# A nanobody on the strands and loops of HC809_12565

## The starting complex

The target was the UPF0125 protein HC809_12565 from Gammaproteobacteria, and the binder was a nanobody of 116 residues. Structures and outcomes alike were computed, not measured: the effect of each mutation was inferred from how a structure prediction model scored the resulting interface. Residues are numbered sequentially along each chain.

Target sequence: MSAIHIEVVFAKPERQWVVELELAAGATVNDALRAVAQREGFRELDLNAKTVGVWGRVIEDRMHVLADEDRVEIYRELTTDPMTARRERAAANQRRR

Starting nanobody: EVQLQASGGGLVQAGGSLRLSCAASRSIFSDNVMGWYRQAPGKQRELVASILSGGTTYYPDSVKGRFAISRDNAENTVYLQMNSLKPEDTAVYYCNTLTLDFEIFWGQGTQVTVSS

This is the structural model for those sequences.
């Protein structure tokens, strides 16, 4: 039984969180996300709701099988939700004052 | 705030070609990953092409050799050339961009319908 070595990364403009994992061959995106769910930087995210990908490619099927040296990436999606957009504009305006 | 507008969809007979365009409302392409995705009714959205900032492209086997992604950074536009279209390519096509700090933006979709 071979192992694969992968990273899980979440990033903001000011900071990144990176976790390196060793998983069994055949591990999926979902397996990687479960492995980091309680780690600093990740435990405060609703991982079930996040857009995720591998090397810049969005993966919607979380049963996608990972290859050795894959990087699982958790993205910040700019939503078209009016409530979210209003909150972000309000916060930005406060910082400028 | 970045908005992406995909266009160029339509109805085409099998074996035909279409060229999709996706224009950004702002110049954000220099270091971004750009991609094209599609979603057929009742299915998950799937990748059909991506292009990295350095120009490296990726295609899944289902479209490799038939689809080509390209980018024009001066026009803030990414293209998808689709050749040898099949009924199975029928879907709404979306473009996206991904920044270096993992901020992702999606365009509105454009319908592609391939008739037999």
């Amino acid at each position: 039984m071979s192992a694969i070595h992968i990273e899980v990364v979440f990033a903001k403009p000011e900071r990144q969180w990176v976790v390196e994992l060793e998983l069994a061959a055949g591990a999926t995106v979902n397996d990687a996300l479960r492995a980091v769910a309680q780690r600093e930087g990740f435990r405060e995210l609703d991982l079930n709701a996040k857009t995720v990908g591998v090397w810049g490619r969005v993966i919607e099927d979380r049963m996608h099988v990972l290859a050795d040296e894959d990087r699982v990436e958790i993205y910040r999606e700019l939503t078209t939700d009016p409530m979210t957009a209003r909150r972000e504009r309000a916060a930005a305006n406060q910082r400028r004052r | 705030e970045v908005q992406l507008q995909a266009s160029g969809g339509g109805l085409v007979q099998a074996g035909g070609s279409l060229r999709l365009s996706c224009a950004a409302s702002r110049s954000i392409f220099s270091d971004n990953v750009m991609g094209w995705y599609r979603q057929a009714p009742g299915k998950q959205r799937e990748l059909v092409a991506s292009i990295l900032s350095g120009g490296t492209t990726y295609y899944p086997d289902s479209v490799k050799g038939r689809f080509a992604i390209s980018r024009d950074n001066a026009e803030n536009t990414v293209y998808l050339q689709m050749n040898s279209l099949k009924p199975e390519d029928t879907a709404v096509y979306y473009c996206n961009t991904l920044t270096l700090d993992f901020e992702i933006f999606w365009g509105q979709g454009t319908q592609v319908t391939v008739s037999s």

In the starting model, CDR3 supplied much of the contact. Binder F102 packed among target V9, A11, E73 and Y75, while I104 lay against target Y75 and E77. The backbones of both residues hydrogen-bonded with the backbone of target R76, and that of I104 also with target L78. Binder D101 and E103 formed salt bridges with target R76. Elsewhere, CDR2 residue Y58 packed on target R57, and the framework contributed Y37 on target V58 and a salt bridge from R45 to target E60. This design served as the first template, to be replaced whenever a variant scored better.

## CDR3 beside target R76

The first variant carried D101E and F102E, neighbouring mutations in CDR3. It is predicted to be strongly harmful, and the template was kept. D101 had touched target P13 and paired with target R76; F102 had filled the mostly nonpolar surroundings of target V9, A11 and Y75. No reliable arrangement was predicted for the variant, so its new contacts cannot be read. A plausible reason is that E102 would put a negative charge near target E73, where an aromatic ring had been.

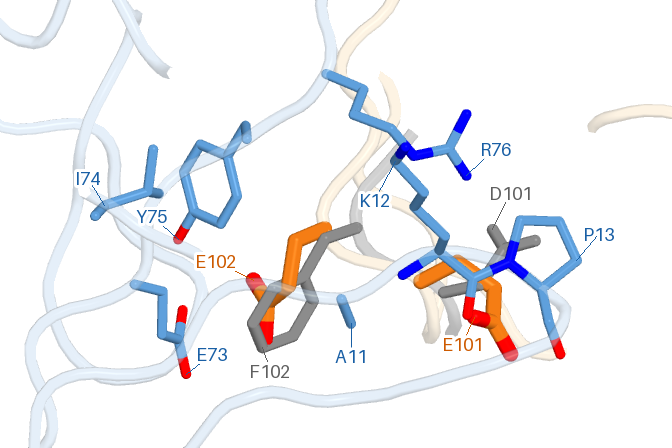
Close-up of D101E and F102E laid onto the earlier pose, with the old side chains in gray, the new ones in orange and target residues including A11, E73, Y75 and R76 in blue. Throughout, dashed lines are the polar contacts of just the one model drawn; the text counts only contacts that most of the models share.

## CDR2 over target R57, with changes in CDR3

S50D and Y58Q were then introduced together in CDR2. The pair is expected to hurt binding badly, and neither mutation was carried forward. S50 had made only marginal contact with target R57, whereas Y58 packed on it. The model gave no dependable pose for the replacements. An acid near an arginine should be welcome on charge alone, so the loss of the tyrosine ring is the likelier problem, though the two changes were not separated.

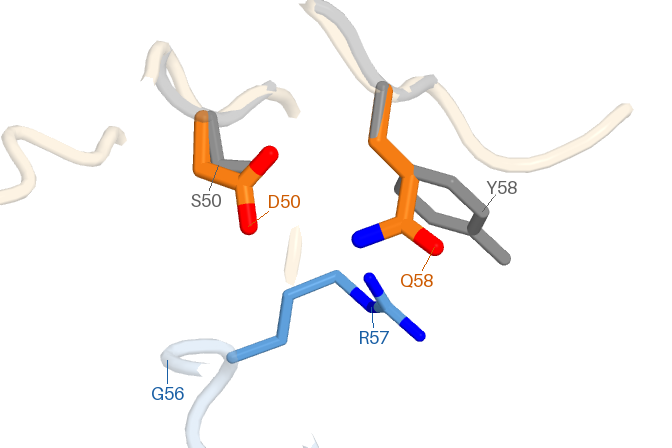
Close-up of S50D and Y58Q laid onto the earlier pose, beside target G56 and R57.

Another variant combined Y58W in CDR2 with I104E in CDR3. It comes out far behind in the prediction, leaving the template unchanged. Y58W kept an aromatic ring for target R57, but I104E replaced a nonpolar side chain that had packed on target Y75 and E77. The variant's contacts could not be resolved with confidence; repulsion between E104 and target E77 may have contributed.

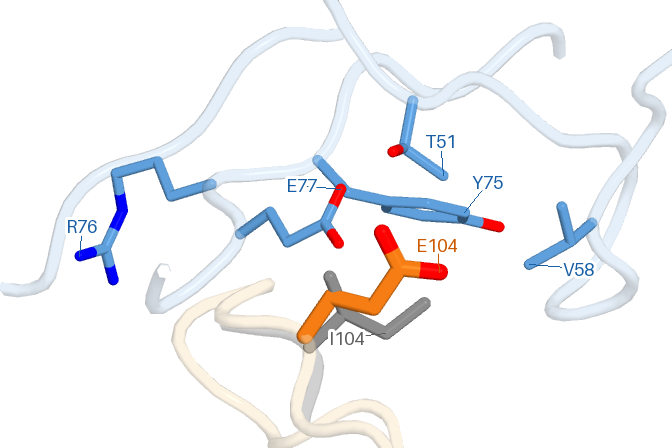
Close-up of I104E laid onto the earlier pose, with target Y75, R76 and E77 among the residues drawn.

Y58F was next paired with F102G. This variant is predicted to bind much more weakly, and the template stood. Y58F removes only a hydroxyl group from the residue on target R57, while F102G removes the whole side chain that had packed on target V9, A11, E73 and Y75. With no trustworthy pose to compare, the emptied position 102 is the more plausible cause, not a proven one.

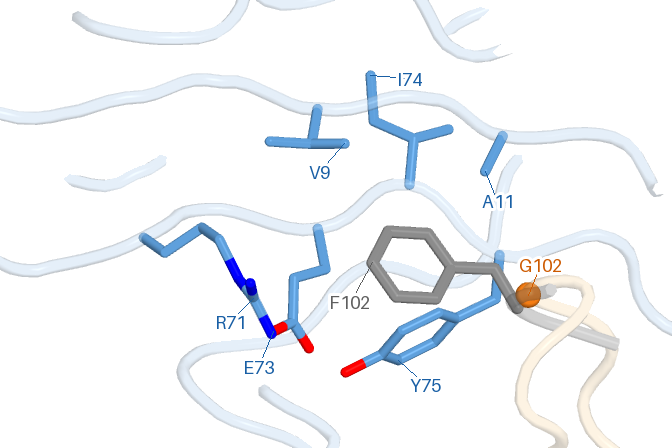
Close-up of F102G laid onto the earlier pose, near target V9, A11, E73 and Y75.

## The flanks of CDR3

L98F and F105Y altered two CDR3 residues on either side of the central contacts. Together they are predicted to destabilize the complex severely, so both were dropped. L98 had packed on target G56 and Y75, and F105 on target L78. The new side chains remain largely nonpolar, and the predicted pose was too uncertain to show what failed. Limited room for the larger phenylalanine is possible, but the contacts do not settle the matter.

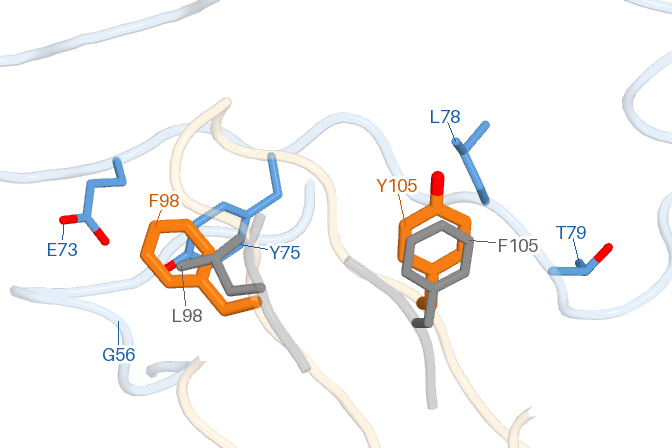
Close-up of L98F and F105Y, with target G56, Y75 and L78 among the residues drawn.

## CDR1 and the tip of CDR3

One variant joined N32Y in CDR1 to D101Y in CDR3. It is predicted to be helpful, and both mutations entered the template. Neither N32 nor Y32 made a steady contact with the target. At position 101, the salt bridge to target R76 disappeared, but the backbone hydrogen bond to R76 remained and the side chain now packed on target K12 as well as P13. The broader aromatic surface may have repaid the lost charge pairing, although the gain belongs to the pair.

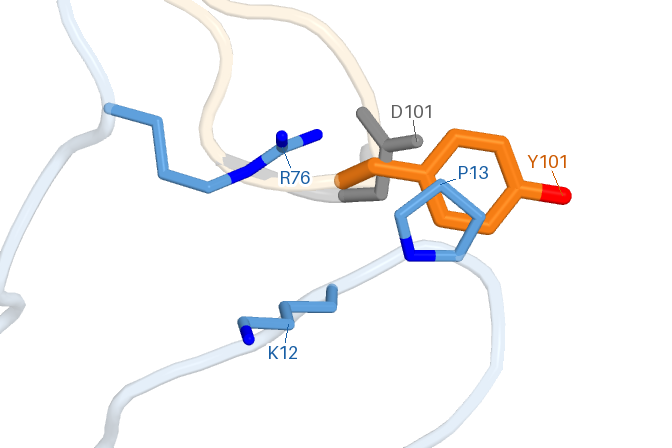
Close-up of D101Y, with target K12, P13 and R76.

D31L and V33L followed, on either side of the new Y32 in CDR1. The variant comes out ahead in the prediction, and it became the new template. Residue 31 had no steady target contact before or after, and residue 33 packed on target G56 in both forms. The visible gain was at Y32, which now hydrogen-bonded to target R71 and E73, while Y101 lost its backbone hydrogen bond to target R76. The more nonpolar CDR1 may have favored this arrangement, but neither leucine can be credited alone.

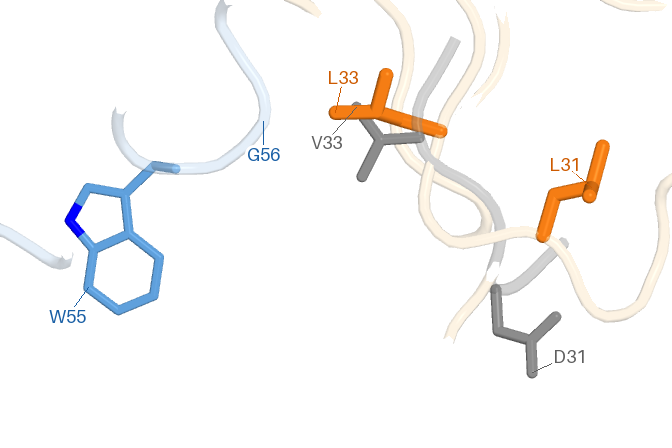
Close-up of D31L and V33L, beside target W55 and G56.

## The central CDR3 contacts and their neighbours

F102W and I104D were tested together on this template. They are expected to hurt severely and were not retained. F102 still packed among target V9, A11, E73 and Y75, and I104 on target Y75 and E77. The variant had no well-defined predicted pose. D104 would place an acid near target E77, a likely source of repulsion; whether the larger tryptophan also did harm remains unknown.

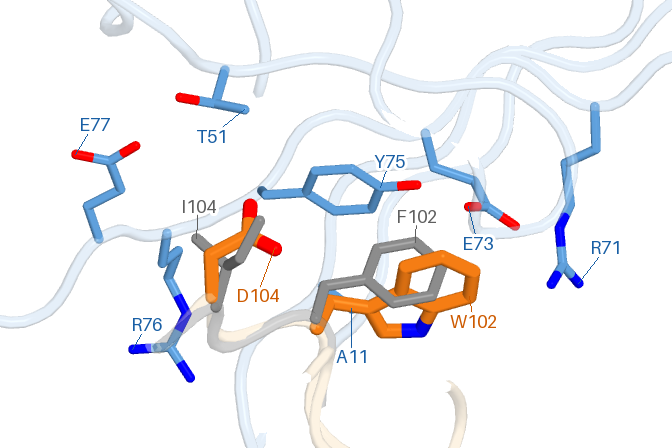
Close-up of F102W and I104D laid onto the earlier pose, with target A11, E73, Y75 and E77 among the residues drawn.

In the next variant, Y32D changed CDR1 and F102L changed CDR3. The combination is predicted to destabilize the complex by a wide margin, and the template persisted. Y32 had packed on target G56 and E73 and hydrogen-bonded to the backbone of G56 and to R71 and E73. F102L kept a nonpolar side chain, whereas D32 would bring a negative charge towards target E73. That makes Y32D the stronger suspect, though no confident contacts were available to test the idea.

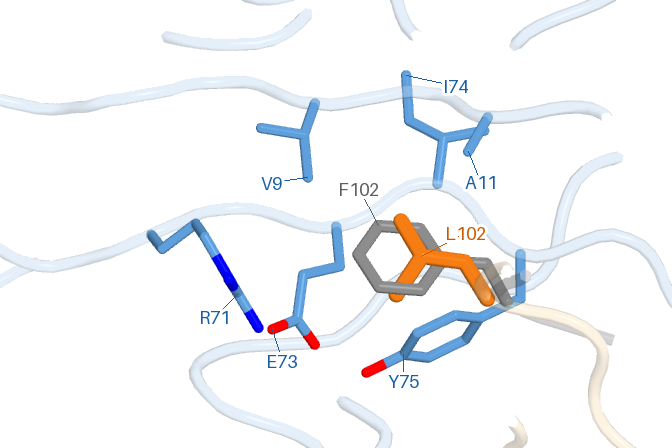
Close-up of F102L, near target V9, A11, E73 and Y75.

Y58N and I104K came together in another variant. It is predicted to be very harmful, and the template did not change. In this template Y58 both packed on and hydrogen-bonded to target R57, and I104 retained its place on target Y75 and E77. The model was unsure where the altered binder would sit. Lysine could in principle attract E77, so opposite charge was evidently not enough; losing the aromatic ring at 58 and the nonpolar side chain at 104 may both have cost binding.

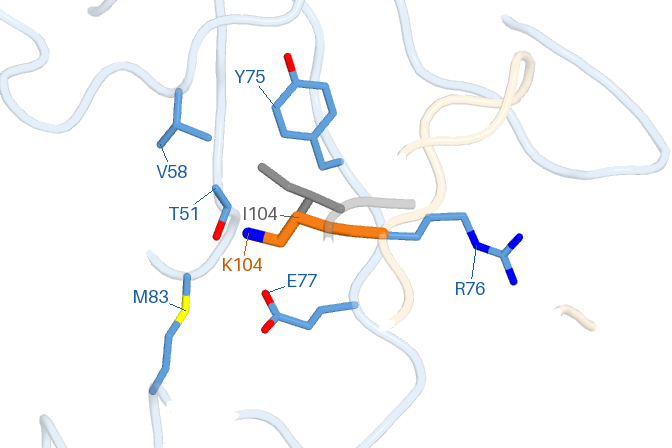
Close-up of I104K, with target Y75, R76 and E77 among the residues drawn.

Y32D returned alongside L100D in CDR3. The variant is predicted to bind far more weakly and was set aside. Here the contacts could be read: D32 formed a salt bridge with target R71, and the backbone of D100 hydrogen-bonded to target Q16 and R96, where L100 had made no steady contact. The whole pose shifted, however. Binder I28 and F29 moved onto target R89 and A92, while Y37 lost target V58 and R45 no longer packed on E60. The new charge pairing apparently did not make up for the displaced framework contacts.

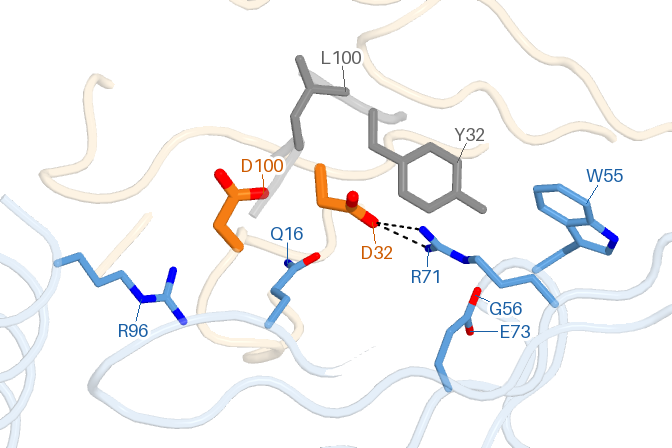
Close-up of Y32D and L100D, with target Q16, R71, E73 and R96 among the residues drawn.

## CDR2 and CDR1 revisited

Y58R was combined with N96R, the latter at a CDR3 position that had only grazed target V58. The pair falls far behind the template in the prediction, which therefore stayed in place. No secure pose emerged. R58 would replace a tyrosine that packed on and hydrogen-bonded to target R57, setting two positive charges near each other; repulsion is a reasonable inference, with any effect of N96R unresolved.

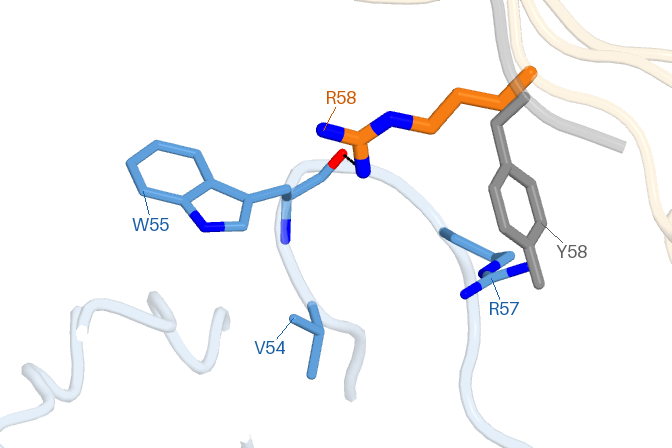
Close-up of Y58R, near target V54, W55 and R57.

A further variant held Y32D and Y58F. It is predicted to be harmful, again by a large margin, and neither mutation was kept. Y32D would lose the tyrosine's contacts with target G56, R71 and E73, while Y58F would lose the hydroxyl group of a residue hydrogen-bonded to target R57. The pose was not reliable enough to apportion the damage, but an acid near E73 is again a likely liability.

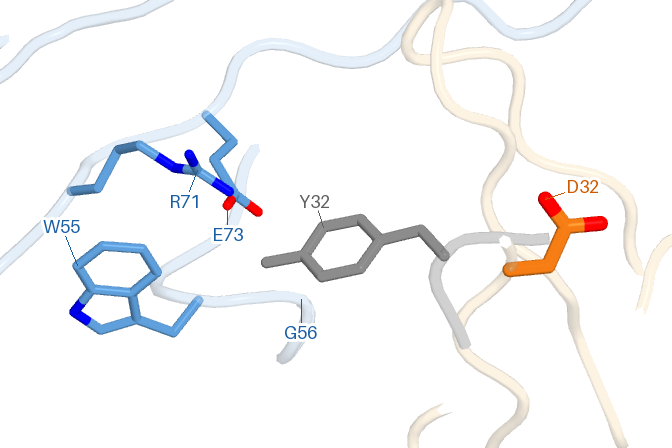
Close-up of Y32D laid onto the earlier pose, beside target W55, G56, R71 and E73.

## CDR3 and CDR1 around target G56 and Y75

Y101T and F102R changed adjacent CDR3 residues. Their joint effect is expected to be severely damaging, and the template was retained. Y101 had packed on target K12 and P13, and F102 on V9, A11, E73 and Y75. The replacements had no firmly predicted contacts. Even with target E73 nearby, a charged arginine probably suits the nonpolar part of this site poorly; the smaller threonine may also have given up useful packing.

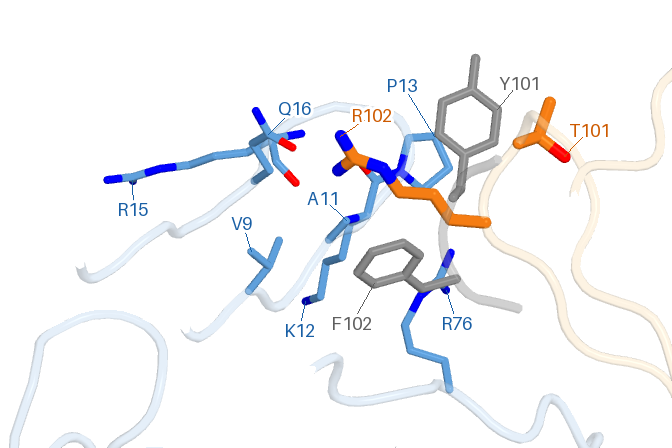
Close-up of Y101T and F102R laid onto the earlier pose, with target V9, A11, K12 and P13 among the residues drawn.

L33G in CDR1 was paired with F102H in CDR3. This variant is predicted to destabilize the complex heavily, so the template went forward unaltered. Glycine would remove the side chain that packed on target G56, and histidine would put a more polar ring where F102 had met target V9, A11, E73 and Y75. Either loss could matter, but the uncertain pose does not distinguish them.

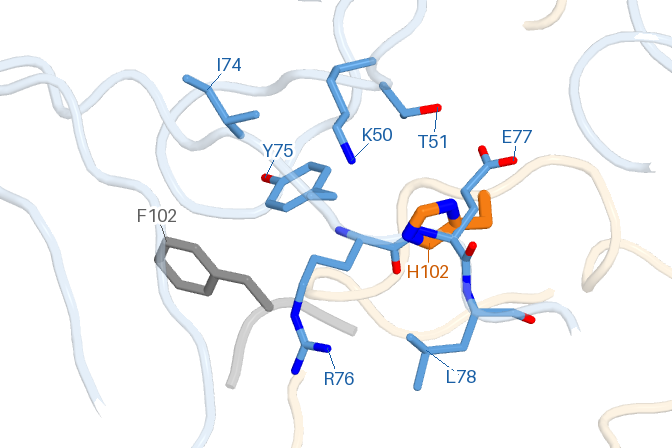
Close-up of F102H laid onto the earlier pose, with target I74, Y75 and R76 among the residues drawn.

L33N and F102L were also introduced as a pair. The variant is predicted to bind more tightly than the template, and both mutations were adopted. N33 still packed on target G56 and its side chain added a hydrogen bond to the G56 backbone. L102 preserved the packing on target V9, A11, E73 and Y75 and the backbone pairing with R76. Binder S50 also came to pack on target R57. The added polar contact at N33 may explain the gain, though the pair was not separated.

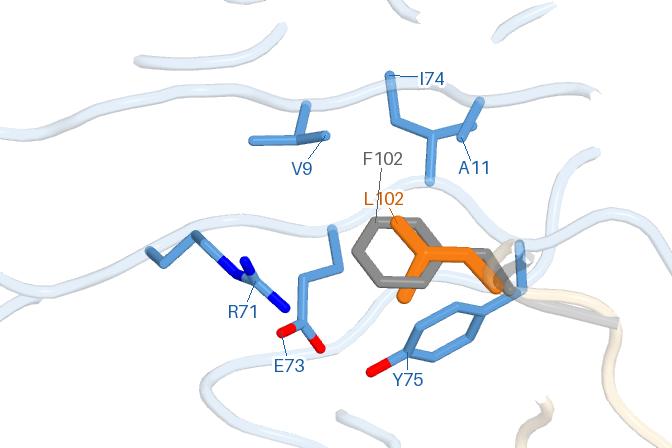
Close-up of F102L, near target V9, A11, E73 and Y75.

## The final complex

That last variant was the best design overall, predicted to be far better than the starting nanobody, with a confidently modelled interface. It carried D31L, N32Y, V33N, D101Y and F102L.

Final nanobody: EVQLQASGGGLVQAGGSLRLSCAASRSIFSLYNMGWYRQAPGKQRELVASILSGGTTYYPDSVKGRFAISRDNAENTVYLQMNSLKPEDTAVYYCNTLTLYLEIFWGQGTQVTVSS

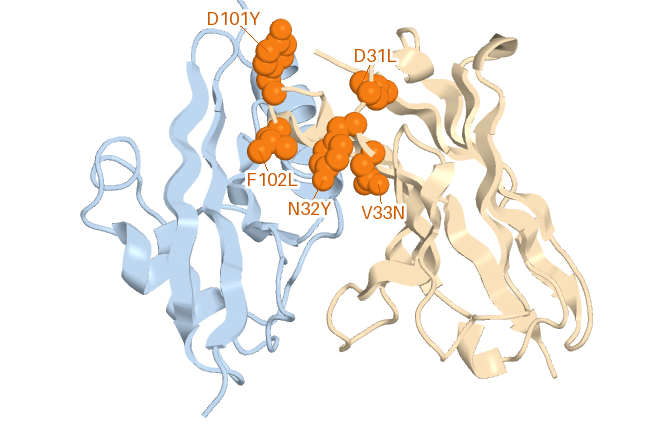
The whole final complex, with the target in pale blue, the binder in pale orange and the side chains that differ from the start as orange spheres.

## What this target wants from a binder

The predictions favor a nonpolar side chain at binder position 102, facing target V9, A11, E73 and Y75. Phenylalanine and leucine both appeared in successful templates; glutamate, glycine, tryptophan, arginine and histidine appeared only in losing pairs. Leucine also lost once, beside Y32D, so its surroundings matter. Position 104 seems to want to stay nonpolar against target Y75 and E77, since glutamate, aspartate and lysine all came with large losses, though always in company.

In CDR1, tyrosine at 32 is favored for its contacts with target G56, R71 and E73, and aspartate is best avoided: all three variants containing it fell far behind. Position 33 tolerated valine, leucine and asparagine against G56, with asparagine adding a hydrogen bond; glycine is a doubtful choice. At 101, tyrosine over target K12 and P13 is the favored option. At 58, keeping tyrosine on target R57 is the cautious course, because every substitution there sat in a losing pair, even the conservative phenylalanine and tryptophan. L98 and F105 also merit caution, having been changed only once and together.

Framework residues Y37 on target V58 and R45 paired with target E60, along with CDR3 residue E103 paired with target R76, were never mutated. Their contacts argue for preserving them, but their individual importance remains untested.